# Shaping a minibinder against a dienelactone hydrolase

How do you hold a surface where greasy side chains lie among carboxylates and exposed backbone? A binder has to cover the nonpolar patches while replacing the water it strips from polar groups. That is the problem posed by this dienelactone hydrolase from the Terrabacteria group.

Here is the target: MAEVVLFHHAQGLTAGVRAFADDLRAAGHVVHTPDLYEGRTFGTLDEGVAHAGEIGFGTVLARGRAAVEELPGRLVHAGFSLGVMPAQLLAQTRPGAAGAVLMHAAVPLGEFAETWPDGVPVQFHTMAADEEGDVDVARGLAGAIEGAELFVYPGDRHLFTDRSLPDHDPVAAAQVTERVLAFLARLG

And here is our 68-residue starting binder: MIFRFILKFFKRIIKYLARNYISPNDDEFDRVFGRIIERNKGTNPEAVRVFILLFKRYKRRRKKRKRR

Computed backbone of the complex, before any changes:
């Protein structure tokens, strides 16, 4: 049993993000799904990214910090795309992190902290040809972080894990869920 | 200091605003742009400077189209 905080992408806390969280809960994990957008969801990625810009990316980070303030130190920090921003911040800077799961994006090392904390395992998941998936950043991090796992999927879709969105790739998404579950079982 | 991560989102925002606020003189476009600058300039000043440059390029193109 792991305890996970799962941060949604720029379209908000969609039915697909909730369904991903439910798959982890069904395996016996405690999963928190903070709503960074105060109940708003957006029908397109562009609209969602515009909203993130309008509330401020600093607000997104502040809400992410607030969401874990009353939670234990030993969390797995997970995020989809925009949600990687608070997830990776917390994995690198909040004491006691159990691990990180960073999907559809990665933040270059040094943007939050100079180093990655010792003993904090991480998984990266992105499609090979996703122009916004930060695959080269993820490769760099996986090469620099001992015990990191990088999974690169064939295709060019961005939010392929979200079964409520058009980008959903059922085969790749199932592989992500399987690999995340195996990761969480090892932390248990 | 999340400049590169934020910059990709700002680039997407400019393309979105240009496409979806159809009139180049749309005051709503200017208001949305101003709000984004206001909300991000304190925490991400380098990314905001690039965002402003992208906006100026867009406004120059709007002026050219209007004149034709």
């Amino acid at each position: 049993m792991a305890e996970v905080v799962l941060f949604h992408h720029a379209q908000g806390l969609t039915a697909g993000v909730r369904a991903f969280a439910d798959d982890l809960r069904a395996a016996g994990h405690v999963v928190h799904t903070p709503d960074l957008y105060e109940g708003r969801t957006f029908g397109t990625l562009d609209e969602g990214v515009a909203h993130a810009g309008e509330i401020g990316f600093g607000t997104v980070l502040a809400r992410g910090r607030a969401a874990v303030e009353e939670l234990p130190g030993r969390l797995v920090h997970a995020g989809f795309s925009l949600g990687v921003m608070p997830a990776q911040l917390l994995a690198q800077t909040r004491p006691g992190a159990a691990g990180a799961v960073l999907m559809h994006a990665a933040v270059p090392l040094g943007e939050f902290a100079e180093t990655w904390p010792d003993g904090v395992p991480v998984q990266f998941h992105t499609m090979a040809a996703d122009e916004e998936g930060d695959v080269d950043v993820a490769r760099g991090l996986a090469g620099a972080i001992e015990g990191a796992e990088l999974f690169v999927y064939p295709g060019d879709r961005h939010l392929f894990t979200d079964r409520s969105l058009p980008d959903h790739d059922p085969v790749a998404a199932a592989q992500v869920t399987e690999r995340v579950l195996a990761f969480l079982a090892r932390l248990g | 200091m999340i400049f590169r991560f934020i910059l990709k989102f700002f680039k997407r925002i400019i393309k979105y605003l240009a496409r979806n606020y159809i009139s180049p003189n749309d005051d709503e476009f200017d208001r949305v742009f101003g709000r984004i600058i206001e909300r991000n300039k304190g925490t991400n000043p380098e990314a905001v400077r690039v965002f402003i440059l992208l906006f100026k390029r867009y406004k120059r193109r709007r002026k050219k189209r209007k004149r034709r």

Every structure and outcome here is a computational prediction, untested by experiment.

The binder meets the site with two helices. All mutations are in the binder, and every residue I mention numbered 45 or higher is the target's. Each variant is built on the running best and compared with it.

## Arginine 4 to tyrosine

Arg4, in the first helix, only grazes the target's Glu111. In terms of predicted binding, tyrosine is neither a gain nor a loss. It rests against Pro108 and Val137 and hydrogen-bonds to Asp134, so added contacts need not mean a better design. We keep arginine.

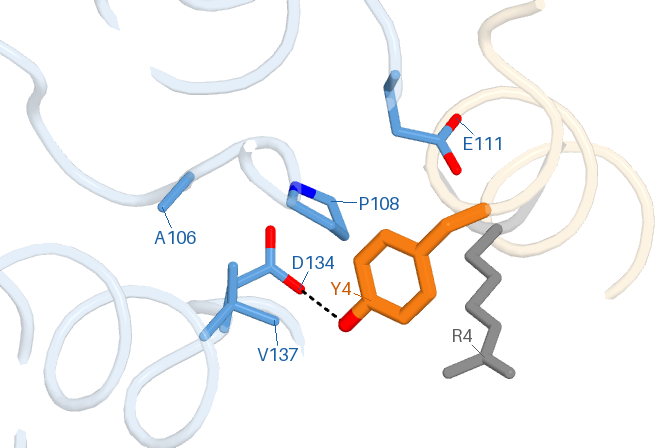
Arginine 4 to tyrosine near Pro108, Asp134 and Val137, with the old side chain gray, the new one orange and target residues blue. These views use one predicted model apiece and draw its polar contacts as dashes; a bond that most other predictions lack is treated as absent in the text.

## Arginine 19 to aspartate

Further along that helix, Arg19 forms a salt bridge with the target's Asp46. With aspartate, binding should persist about unchanged. The bridge disappears, suggesting that it contributes little, and the running best stands.

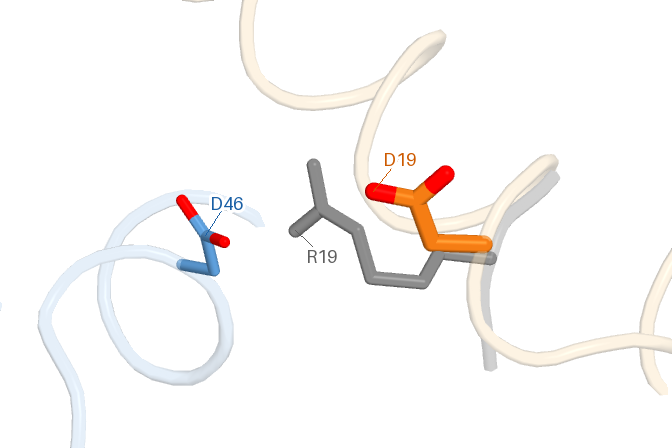
Arginine 19 to aspartate, with Asp46.

## Isoleucine 2 to alanine

Ile2, in the opening loop, lies against the target's Met85 and Phe112. The predicted verdict on alanine: an improved binder. Ala2 keeps both partners, while Met1 gains Leu61 and Ile6 gains Met85. Removing a branched side chain may let this end settle more closely. This becomes the running best.

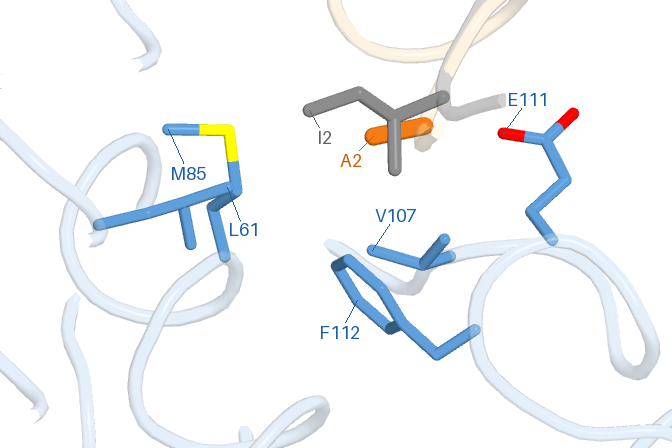
Isoleucine 2 to alanine, with Leu61, Met85 and Phe112.

## Arginine 19 to asparagine

We return to Arg19 and its bridge to Asp46. For predicted binding, asparagine is level with the running best. It makes no lasting target contact, so the bridge again looks dispensable. Arginine stays.

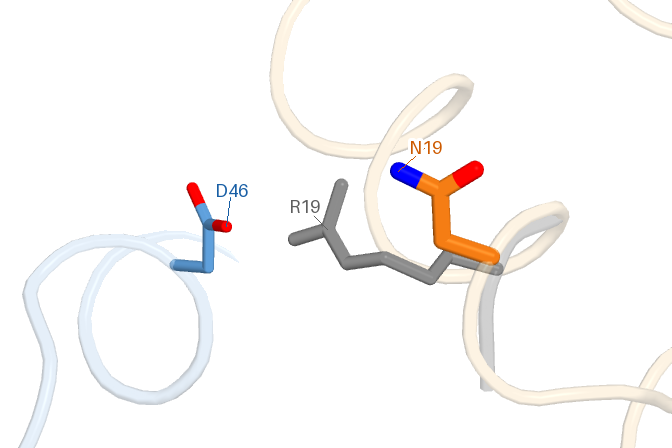
Arginine 19 to asparagine, with Asp46.

## Asparagine 40 to tyrosine

Asn40, in the second helix, hydrogen-bonds to the target's backbone at Gly53 and Phe57. With tyrosine, binding should weaken sharply. The ring lies against Gly56 and Phe57 and keeps the Phe57 bond, but the Gly53 bond goes, as does packing of Val32 and Ile36 on Glu54. A bulky ring probably cannot reproduce the small amide's fit. We keep asparagine.

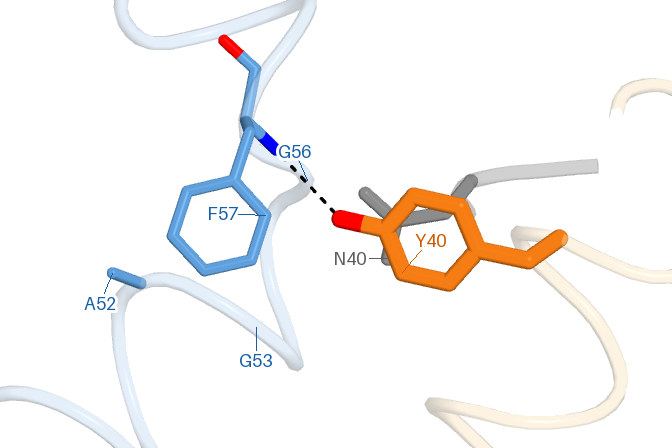
Asparagine 40 to tyrosine, with Gly53, Gly56 and Phe57.

## Asparagine 40 to alanine

Now the same backbone-binding Asn40 becomes smaller. The predicted verdict: a severely impaired binder, which we set aside. Ala40 has no stable target contact. Bulk alone therefore cannot explain both losses; the amide's hydrogen bonds seem to matter.

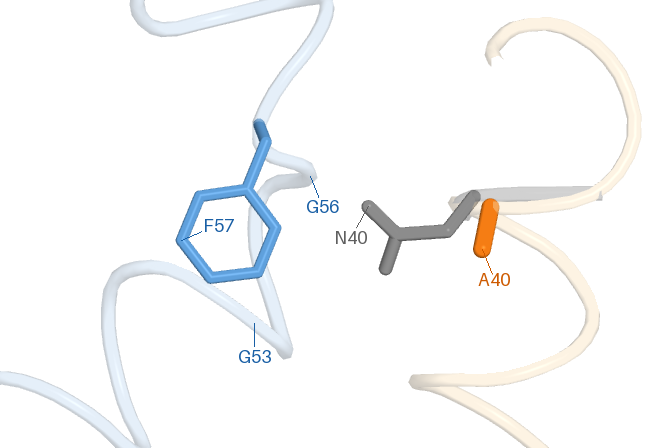
Asparagine 40 to alanine, with Gly53 and Phe57.

## Phenylalanine 3 to tyrosine

Phe3, in the first helix, bonds to the target's Glu111 through its own backbone. In predicted binding, tyrosine neither gains nor loses. The bond survives, as we might expect when the side chain does not make it. Phenylalanine stays.

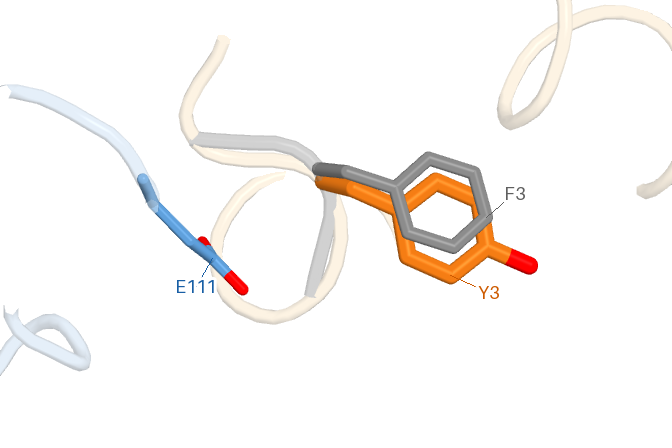
Phenylalanine 3 to tyrosine, with Glu111.

## Alanine 2 to glutamate

Ala2 touches the target's Met85 and Phe112. With glutamate, binding should remain much the same. Glu2 keeps only Phe112 and Met1 loses its packing, while Phe5 gains Ala106 and a backbone bond to Glu111. These shifts may offset each other. We keep alanine.

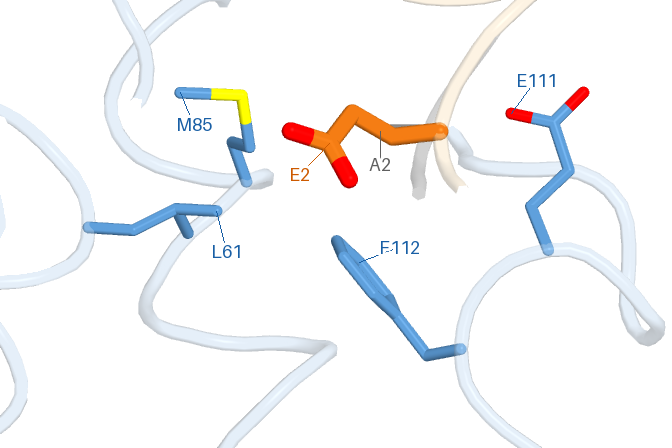
Alanine 2 to glutamate, with Met85, Glu111 and Phe112.

## Methionine 1 to leucine

The terminal Met1 rests on the target's Leu61 and Phe112. The predicted verdict on leucine: an equivalent binder. This similarly greasy side chain keeps both partners, and the running best stands.

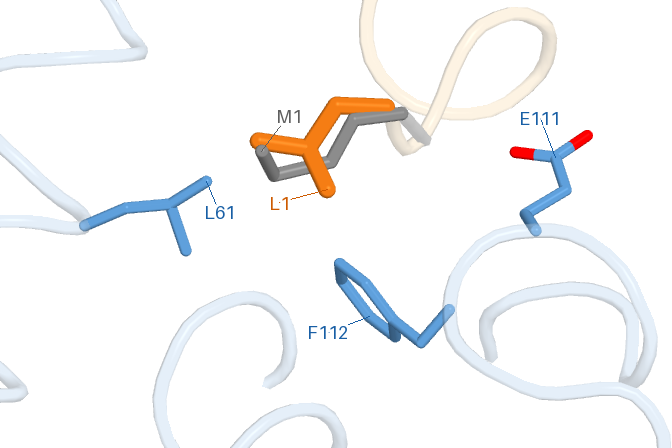
Methionine 1 to leucine, with Leu61 and Phe112.

## Arginine 4 to tyrosine, asparagine 40 to tyrosine

In the running best, Arg4's backbone bonds to Glu111, and Asn40 holds the backbone of Gly53 and Phe57. For predicted binding, this pair is a large step backward, and we drop it. The binder cannot be placed reliably, so we cannot read its contacts. The single mutations point to Tyr40 as the likelier cause.

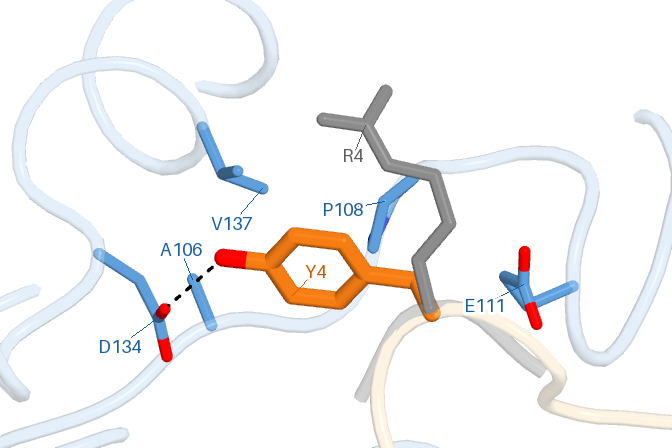
Arginine 4 to tyrosine, with Pro108, Glu111, Asp134 and Val137.

## Phenylalanine 5 to histidine, arginine 12 to tyrosine

Both lie in the first helix. Phe5 nestles among the target's Leu82, Met85, Ala105 and Val107; Arg12 lies along Leu45, Asp46 and Val49 and forms salt bridges with Asp46 and Glu132. With both mutations, binding should weaken. The more polar His5 loses Leu82 and Ala105, and Tyr12 trades the bridges for a hydrogen bond to Asp46. Either could be responsible, and neither is kept.

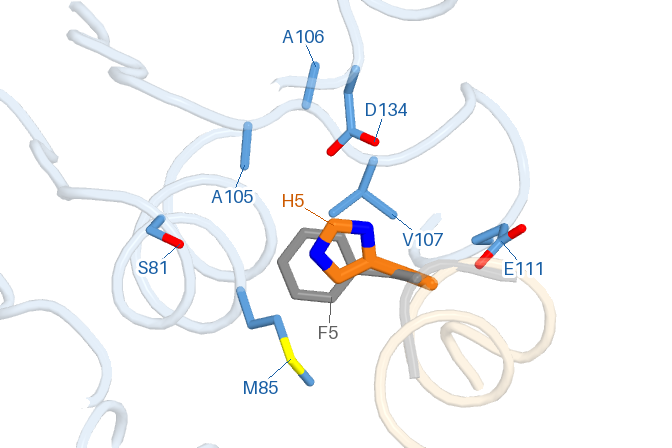
Phenylalanine 5 to histidine, with Met85, Ala105 and Val107.

## Lysine 8 to phenylalanine, tyrosine 16 to phenylalanine

On the same helix, Lys8 pairs with the target's Asp134 and bonds to Glu132's backbone, while Tyr16 covers Asp46, Glu47 and Ala50. The predicted verdict: a greatly impaired binder, which we leave behind. Phe8 merely touches Glu132, and Phe16 only Asp46. Removing polar groups beside carboxylates is plausibly costly, though we cannot divide the blame.

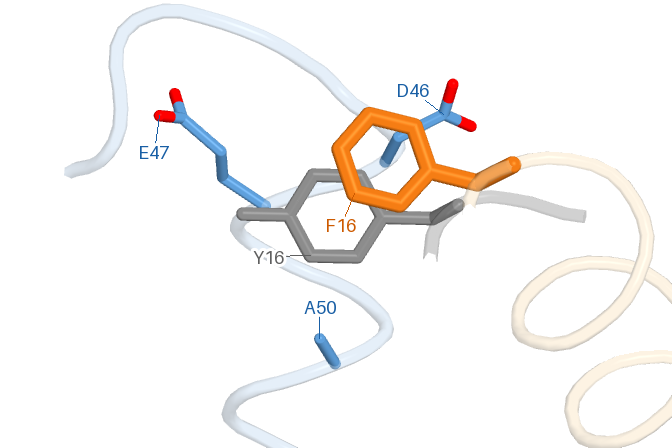
Tyrosine 16 to phenylalanine, with Asp46, Glu47 and Ala50.

## Isoleucine 6 to asparagine, arginine 12 to glycine

Ile6, in the first helix, touches the target's Phe57 and Met85; Arg12 bridges Asp46 and Glu132. In predicted binding, the pair is a step backward. Asn6 keeps only Phe57, and Gly12 loses its hold altogether. Lost charge pairing, poorer packing or a more flexible helix could each contribute. We keep neither.

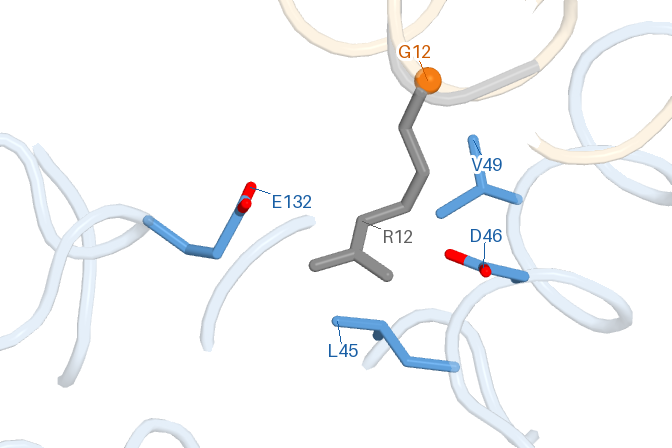
Arginine 12 to glycine, with Leu45, Asp46, Val49 and Glu132.

## Phenylalanine 3 to tyrosine, asparagine 40 to valine

Phe3 bonds to Glu111 through its backbone, and Asn40 to the target's backbone at Gly53 and Phe57. With both mutations, binding should weaken greatly. Tyr3 keeps its bond, but Val40 just brushes Gly53. Since Tyr3 alone is neutral, the missing amide is the likely cause. The running best stands.

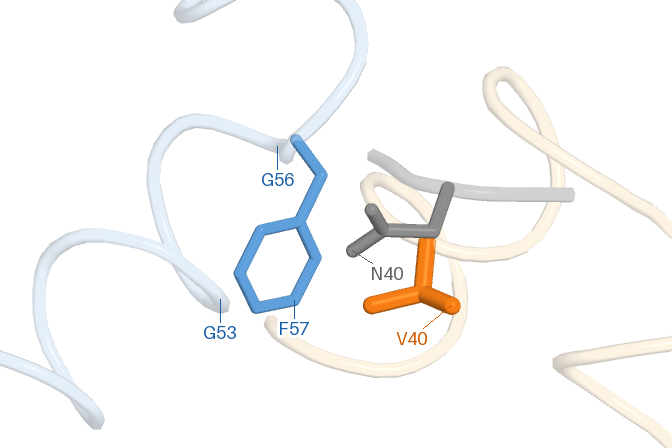
Asparagine 40 to valine, with Gly53 and Phe57.

## Arginine 12 to lysine

Here Arg12, partner of Asp46 and Glu132, changes alone. The predicted verdict: an equivalent binder. Lysine keeps both bridges and still lies along Leu45 and Val49, suggesting that either long, positive side chain serves. Arginine stays.

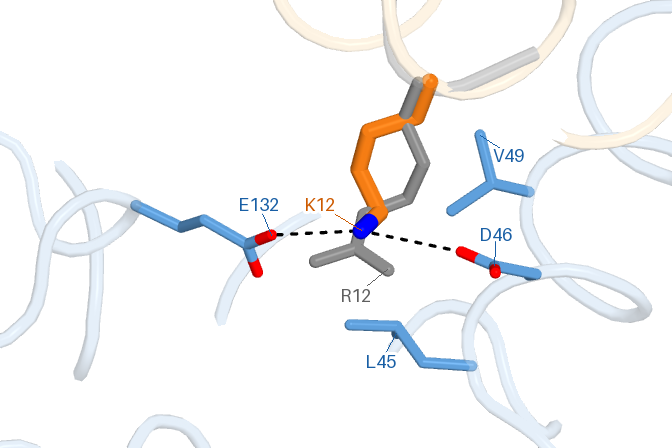
Arginine 12 to lysine, with Leu45, Asp46, Val49 and Glu132.

## Arginine 19 to histidine, arginine 39 to glutamine

Arg19 pairs with Asp46. Arg39, in the second helix, leans on the target's Glu54 and Ile55 and bonds to Ile55's backbone. For predicted binding, the pair is neither a gain nor a loss. His19 loses contact and Gln39 keeps only the packing, so neither polar link appears essential. Both arginines stay.

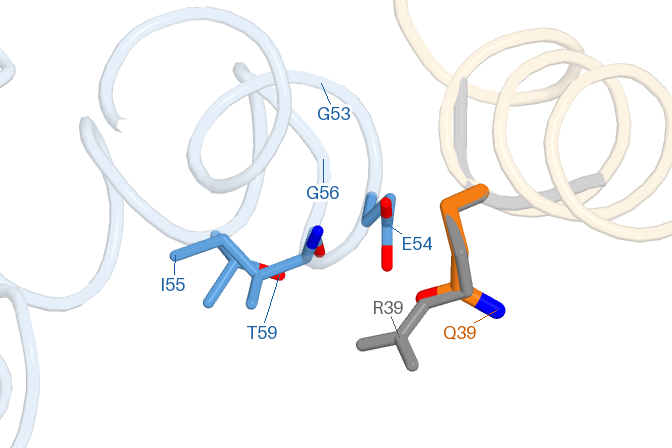
Arginine 39 to glutamine, with Glu54 and Ile55.

## Isoleucine 6 to valine, asparagine 44 to phenylalanine

Ile6 touches the target's Phe57 and Met85, while Asn44, in the loop after the second helix, skims Phe57 and Gly58. With both mutations, binding should strengthen. Val6 keeps only Phe57, Phe44 settles against Phe57 and Gly58, and Arg4 gains Val137 and a salt bridge with Asp136. The new ring may bury more nonpolar surface, but neither mutation is tested alone. Both enter the running best.

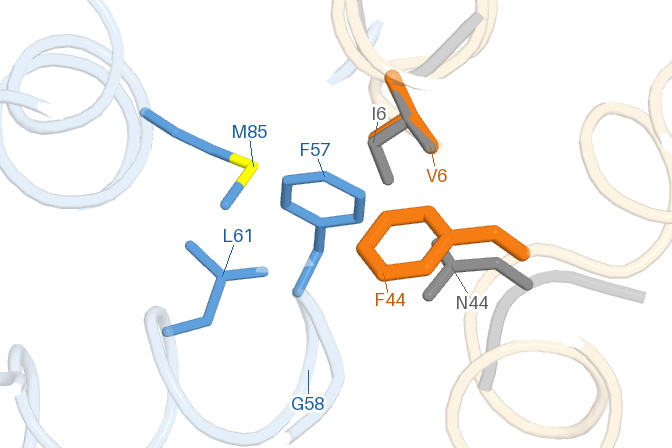
Isoleucine 6 to valine and asparagine 44 to phenylalanine, with Phe57, Gly58 and Met85.

## Leucine 7 to valine

Leu7, in the first helix, has no lasting target contact. The predicted verdict on valine: an equivalent binder. It also stays clear of the target, which probably explains the indifference. We keep leucine.

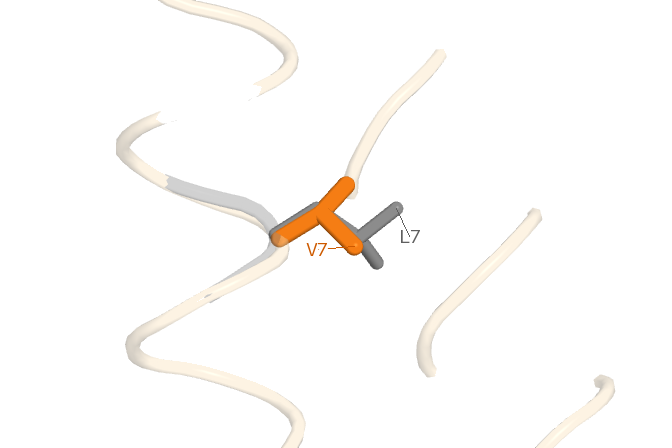
Leucine 7 to valine, with no target residue near enough to draw.

## What this target wants

The overall best carries Ala2, Val6 and Phe44. It is predicted to bind better than the start, through a confidently modelled interface.

Here is its sequence: MAFRFVLKFFKRIIKYLARNYISPNDDEFDRVFGRIIERNKGTFPEAVRVFILLFKRYKRRRKKRKRR

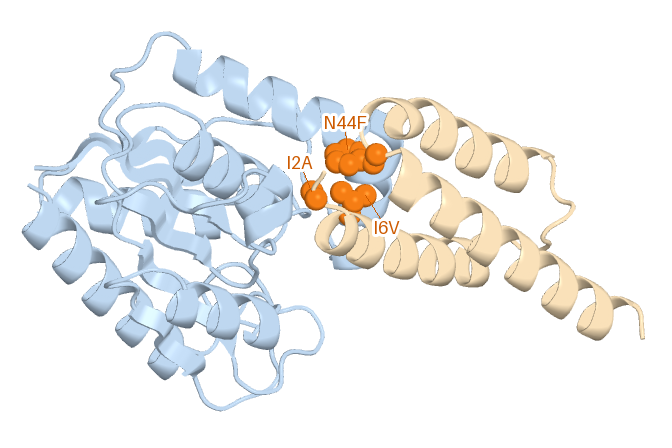
The final complex, target pale blue and binder pale orange, with side chains that differ from the start as orange spheres.

The predictions most clearly favor the binder's Asn40, whose compact amide bonds to the target's backbone at Gly53 and Phe57. Tyrosine, alanine and valine are all replacements to avoid.

They also favor a nonpolar core: Phe5 against Leu82, Met85, Ala105 and Val107, and Val6, Phe9, Phe10 and Phe44 around Phe57. Phe9 and Phe10 are never mutated, so their case rests on modelled contacts. At position 2, alanine is preferred to isoleucine.

Beside the target's carboxylates, the predictions favor keeping Lys8, Tyr16 and arginine or lysine at 12, although the losses there all come from paired mutations. Positions 1, 3, 4, 7, 19 and 39 tolerate the substitutions tried. The modelled preference is to add nonpolar cover around Phe57 while sparing the polar groups that anchor the two helices.